Q: Which surface of the target, a bacterial polyketide cyclase, does this nanobody cover?

Target sequence: MTYETRVRIEAPPERIWAVLADVAAWPRWTASMREVTPLSGAALAAGARVRIRQPRLPAAEWEVTRWAPGRGFTWVSRNPGLTVTADHLLDPAPDGATTLTLALRHRGPLAPVLRLLTGALTRRYLALEAAGLRRAAEQGPG

Starting nanobody: QVQLVESGGGLVQPGRSLRLSCAASGYDESTFFWAWYRQAPGKQRELVASIFNNKPNYYADSVKGRFTISRDNGKNTVYLQMNSLKPEDTAVYYCNVVGTQYWGQGTQVTVSS

Predicted starting complex, target first:
Amino acid sequence: MTYETRVRIEAPPERIWAVLADVAAWPRWTASMREVTPLSGAALAAGARVRIRQPRLPAAEWEVTRWAPGRGFTWVSRNPGLTVTADHLLDPAPDGATTLTLALRHRGPLAPVLRLLTGALTRRYLALEAAGLRRAAEQGPG
Amino acid sequence: QVQLVESGGGLVQPGRSLRLSCAASGYDESTFFWAWYRQAPGKQRELVASIFNNKPNYYADSVKGRFTISRDNGKNTVYLQMNSLKPEDTAVYYCNVVGTQYWGQGTQVTVSS
């Protein structure tokens, strides 16, 4: 089960990455996040853990499994019967803009139930994250 | 802060019944999807049953027809009725809000002669 959204951002990948990498600040630019707390120190890398609180969803812990500055990252929330994977991909365009891809996957015996019950909310939250990141990256510092 | 307190476990003979309870506090609007898990010694925690609002939606094959998950309207309490207990049901049982890593202490169920 995969949810995906793509958006064009009028900014180079380095600027978008700077916004993405500061995960504790995400609630300032996306309404899909109430709180994002690094649990393994301030700098993120593969193996780092983060606690995320989102409106209408339970708080969850995520582990970074891929951390590629300027190109994207992946984190995974693992629970018995349910694994959720979220990918953040940055693809530069020839004209200096960037295509952002946000993807989220559910796996396990509870995945079909979760899709049925929360699918619309999941799509909304991906759209909010994408739009918020675009706004933050295009407006620049300040 | 979310708190989960499981109770109702004990030592029983095969073929008997137990009713487990899970009392929850500190929940917000996200607490409608519940599950019971169990962990036997040396094994990983496994999903046993789950319920959304008042509608059960999953049972492990090993417990189908014997266990029933339910929820009390107006209370943040989830139950697991365990009938026809077998020695292989011996485990610590945990309730959980699906998708979170918050766990209580669990309640021990021991089924033996």

A: It covers a hydrophobic helical face, formed by target Leu110, Val113, Leu114 and Leu117, and the loops around target Pro58 and Pro80. Numbering is sequential along each chain, not by an antibody scheme. All structures and binding changes here are computed predictions, not measurements.

Q: What do Asp28Phe in CDR1 and Ser50Asn in CDR2 do?

A: The variant ranks far worse than the parent, meaning the best design so far. Binder Asp28 only grazes target Arg34 beforehand, as binder Ser50 does target Leu110. The variant has no reliable pose, so contacts cannot explain the drop.

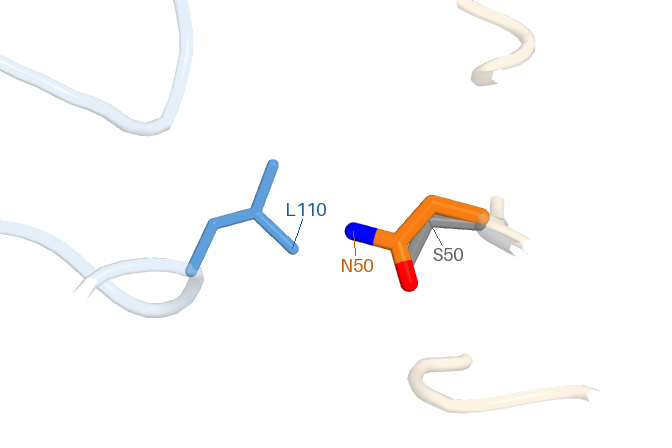
Ser50Asn laid onto the parent's pose near target Leu110, with the old side chain gray, the new one orange and target residues blue. Throughout, dashed lines are the polar contacts of just the one model drawn; the text follows the consensus of the predictions, so the two can differ.

Q: How about Gly99Asn and Thr100Arg in CDR3?

A: This pair also ranks far worse. In the parent, Gly99 hydrogen-bonds through its backbone to target Asn79, and Thr100 rests on target Pro58. The larger side chains may crowd these loops, though the variant cannot be placed with confidence.

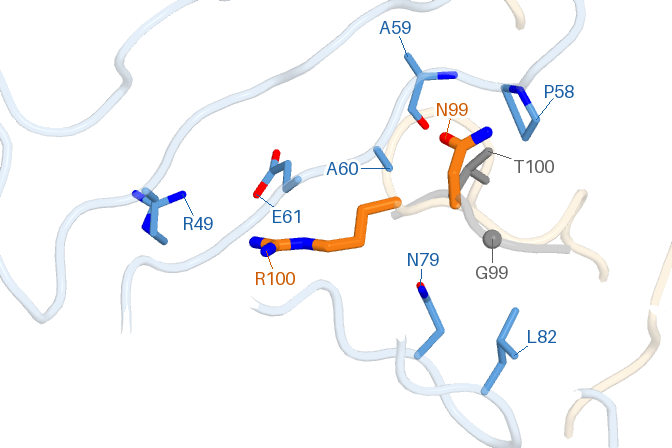
Gly99Asn and Thr100Arg laid onto the parent's pose, with target Pro58, Ala59 and Asn79.

Q: And Phe32His in CDR1 with Thr100Ser?

A: That ranks better and becomes the parent. Binder position 32 makes no lasting contact either way. Ser100, a methyl group smaller, trades packing against target Pro58 for light contact with Ala59 and Asn79. In the framework, Leu47 gains target Gly81, while Tyr37 loses its hydrogen bond to the target Pro80 backbone. A smaller residue may let CDR3 settle more easily, but neither mutation can be credited alone.

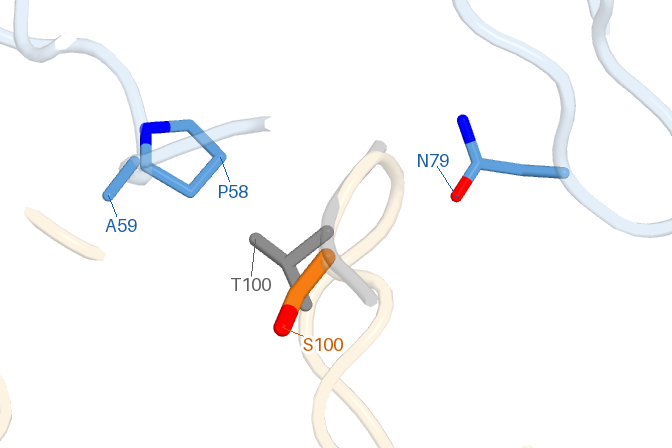
Thr100Ser beside target Pro58, Ala59 and Asn79.

Q: What comes of Thr31Gly in CDR1 and Gln101Val in CDR3?

A: The design ranks better, and both are carried forward. Binder Gln101 hydrogen-bonds to target Ser77, Asn79 and the backbones of Glu61 and Arg78. Val101 instead pairs backbone to backbone with target Ala59 and lies against Ala59, Ala60 and Glu61. Valine favors an extended backbone, which may suit that pairing. Position 31 has no steady contact, but glycine could help CDR1 adjust: binder Glu29 now meets target Arg56, and binder Ser30 meets target Leu57 and Pro58.

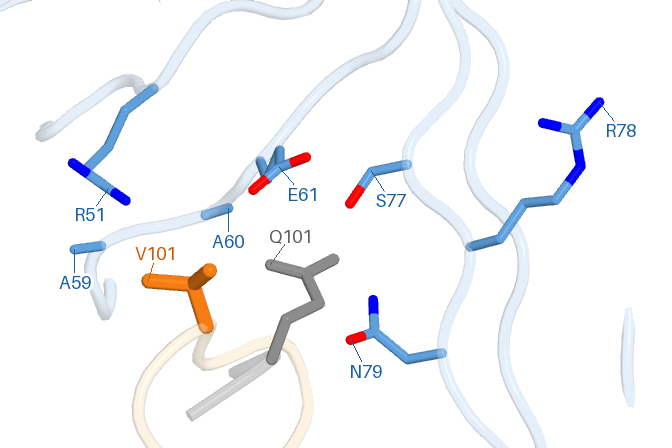
Gln101Val with target Ala59, Ala60, Glu61 and Asn79.

Q: Where do Trp34Met in CDR1 and Lys55Ile in CDR2 land?

A: They rank about level with the parent, which stays. Neither position holds a contact with the target before or after, which fits that result.

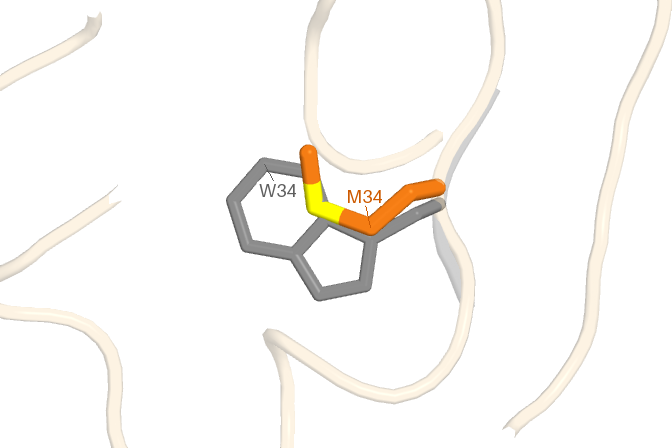
Trp34Met, with no target residue near enough to draw.

Q: What happens with Ser30Arg in CDR1 and Gly99Ala?

A: Together they rank far worse. Binder Arg30 loses serine's contacts with target Leu57 and Pro58. Ala99, like glycine, only brushes the target loops. Binder Phe33 gains target Leu117, but binder Ser100 eases off Pro58. A looser fit around that proline is a plausible cause, and either mutation could produce it.

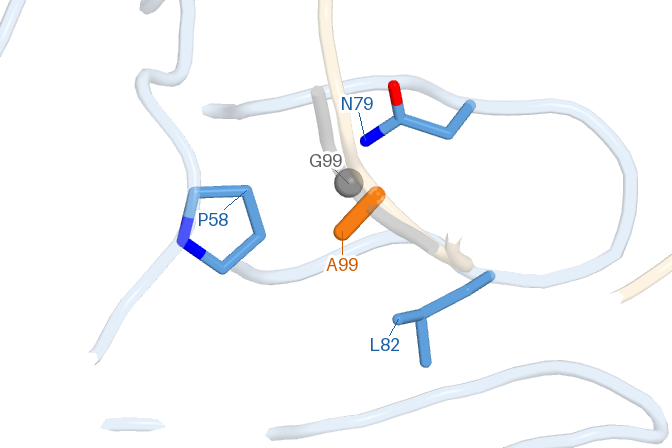
Gly99Ala near target Pro58, Asn79 and Leu82.

Q: And if Asp28Thr accompanies Lys55Ile?

A: The ranking is essentially unchanged, so neither is kept. Both sites lack steady target contacts before and after. Binder Leu47 picks up target Pro80, to no evident benefit.

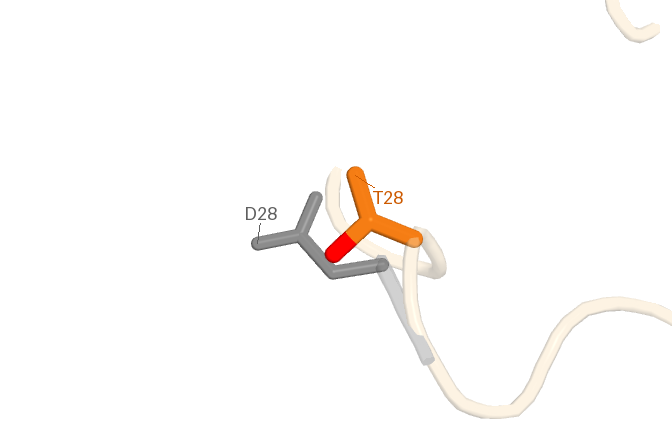
Asp28Thr, with no target residue within drawing distance.

Q: How does CDR1 take Ser30Ile and Phe33Ile?

A: This trial ranks about the same, and the parent stands. Binder Ile30 lets go of target Leu57 and Pro58. Binder Phe33 covers target Leu110, Val113 and Leu114, whereas Ile33 sits on Leu114 and Leu117. The helix seems to accept another hydrophobic group, though the contacts do not explain why the losses cost so little.

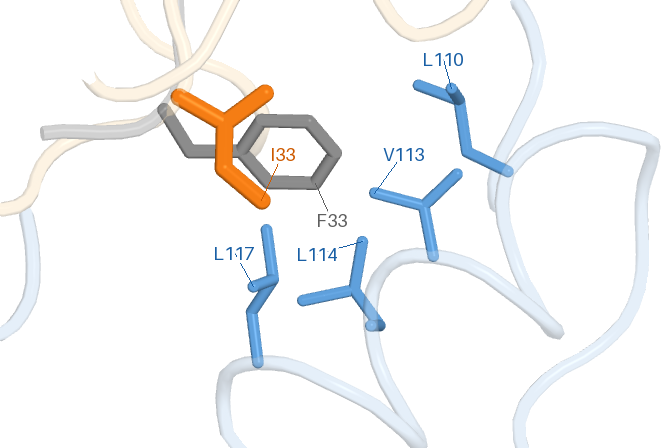
Phe33Ile with target Leu110, Val113, Leu114 and Leu117.

Q: What about Asn57Ala in CDR2 with Val101Leu?

A: It ranks roughly even with the parent and is not adopted. Binder Ala57 still touches target Val113, suggesting that the amide is dispensable. Binder Leu101 keeps valine's packing and backbone bond to target Ala59 and also reaches Arg51, without apparent reward.

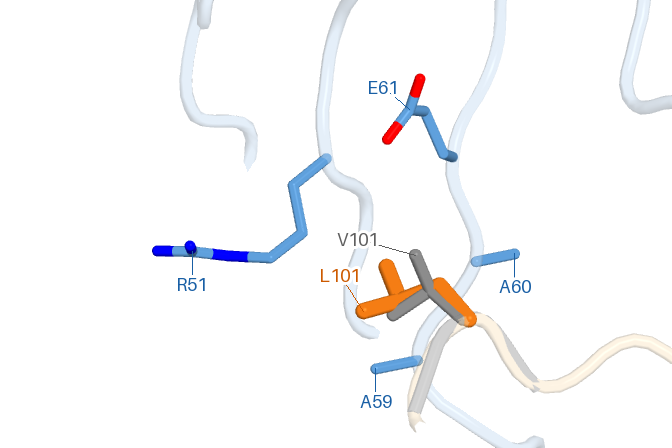
Val101Leu with target Arg51, Ala59, Ala60 and Glu61.

Q: How do Phe52Val and Lys55Ile fare together in CDR2?

A: They rank better, giving a new parent. Binder Phe52 leans on target Leu117, while the smaller Val52 only skims Val113 and Leu117. Binder Phe33 now reaches Leu117, and binder Ser50 and Leu47 gain target Leu110 and Pro80 respectively, although Ser100 loses its packing against target Pro58. Removing the ring may let its neighbors close in on the helix. Ile55 has no steady contact and appears in two neutral trials, so Val52 is the likelier contributor, though it is not tested alone.

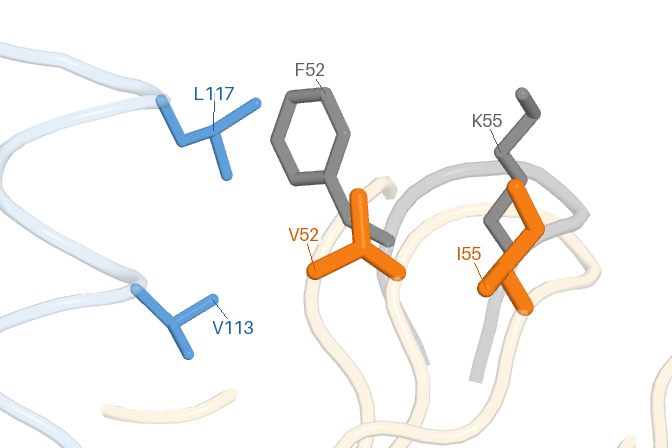
Phe52Val and Lys55Ile with target Val113 and Leu117.

Q: What follows from Tyr58Phe in CDR2 and Gly99Asp?

A: The result ranks far worse, with no dependable pose. The parent's Tyr58 lies on target Pro109 and Leu110, and its Gly99 sits lightly against target Pro58, Ala59, Ala60 and Asn79. A charged side chain may fit poorly among these uncharged residues, but the lost tyrosine hydroxyl could matter too.

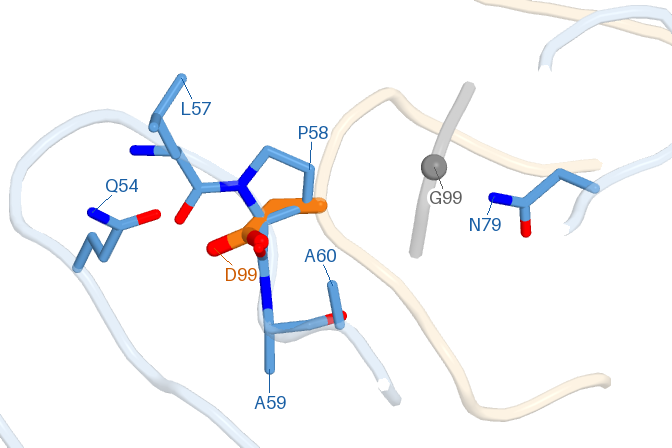
Gly99Asp laid onto the parent's pose, with target Pro58, Ala59, Ala60 and Asn79.

Q: And Phe33Leu with Val52Trp?

A: That combination ranks worse. Binder Leu33 retains target Val113 and Leu117 but loses Leu110 and Leu114, while binder Trp52 settles on Leu117. Binder Ser30 and Ser50 lose their packing as well. Shifting bulk from position 33 to 52 may seat the nanobody less snugly.

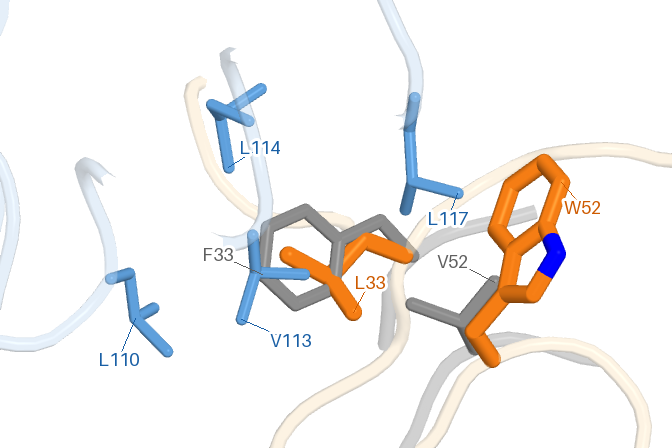
Phe33Leu and Val52Trp with target Leu110, Val113, Leu114 and Leu117.

Q: What if Tyr58Gly is paired with Gly99Asp?

A: It ranks far below the parent, and its placement is uncertain. Glycine removes the ring that covers target Pro109 and Leu110, while aspartate again adds bulk and charge beside the target loops. Either could be responsible.

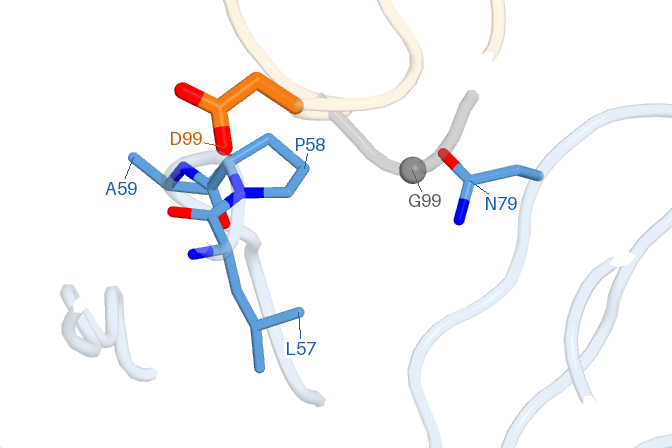
Gly99Asp laid onto the parent's pose, with target Leu57, Pro58, Ala59 and Asn79.

Q: How do Phe33Tyr and Ser100Phe compare with the parent?

A: They rank far worse, and no trustworthy pose emerges. Binder Phe33 faces only leucines and valine on the target helix, where a hydroxyl might lack a partner. Binder Ser100 just reaches target Pro58, Ala59 and Asn79, where a ring might lack room.

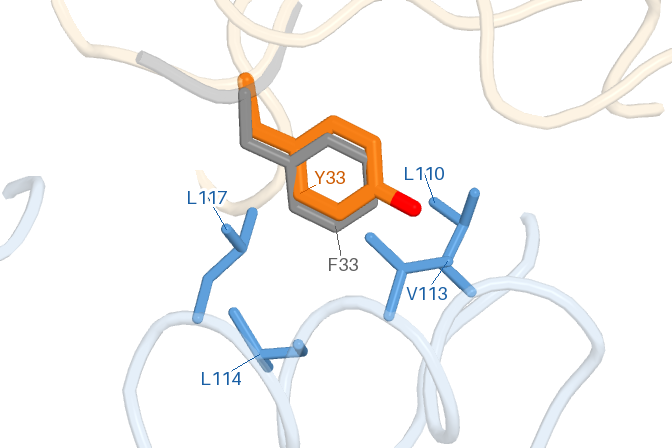
Phe33Tyr with target Leu110, Val113, Leu114 and Leu117.

Q: What is the effect of Ser50Pro and Val101Ile?

A: The variant ranks far worse. Binder Pro50 still meets target Leu110, and binder Ile101 keeps the backbone bond to target Ala59 while adding Arg51 and Glu61. However, binder Ser30 loses target Leu57 and Pro58, and binder Tyr58 loses Leu110. Proline, rigid and lacking a backbone NH, may distort the start of CDR2, though its effect is not isolated.

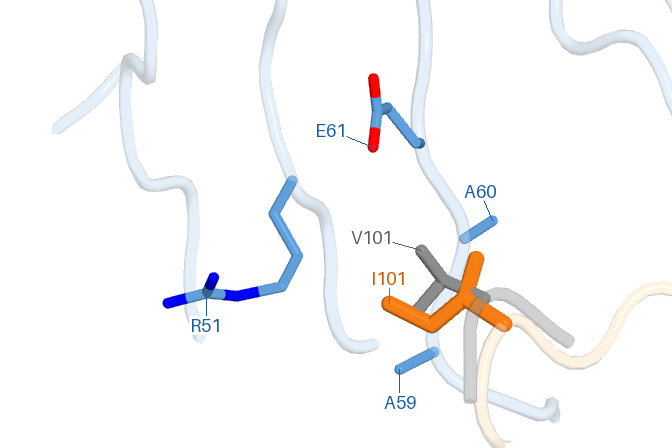
Val101Ile with target Arg51, Ala59, Ala60 and Glu61.

Q: Which design is best overall?

A: The one carrying Thr31Gly, Phe32His, Phe52Val, Lys55Ile, Thr100Ser and Gln101Val. It ranks far better than the start, with a confidently predicted interface.

Its sequence: QVQLVESGGGLVQPGRSLRLSCAASGYDESGHFWAWYRQAPGKQRELVASIVNNIPNYYADSVKGRFTISRDNGKNTVYLQMNSLKPEDTAVYYCNVVGSVYWGQGTQVTVSS

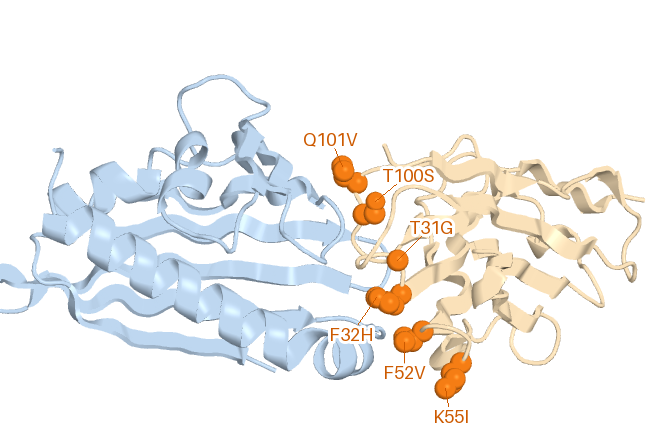
The final complex, with the target pale blue, the binder pale orange and side chains that differ from the start as orange spheres.

Q: So what does this target want from a binder?

A: The predictions favor hydrophobic cover for the target helix, from binder Phe33, Leu47, Tyr58 and Val98, with Ser50 and Asn57 alongside and a compact residue at 52. Framework Tyr37, Arg45 and Leu47 gather on target Pro80. Binder Glu29, Ser30, Val97 and Tyr102 line the target's Arg56 to Ala59 loop, while valine or leucine at binder 101 pairs its backbone with Ala59.

They also favor keeping binder positions 99 and 100 small, as glycine and serine. Every variant replacing Gly99, putting a bulky residue at 100 or replacing Ser50 ranks far worse. Those are the changes to avoid, bearing in mind that each comes paired with another mutation.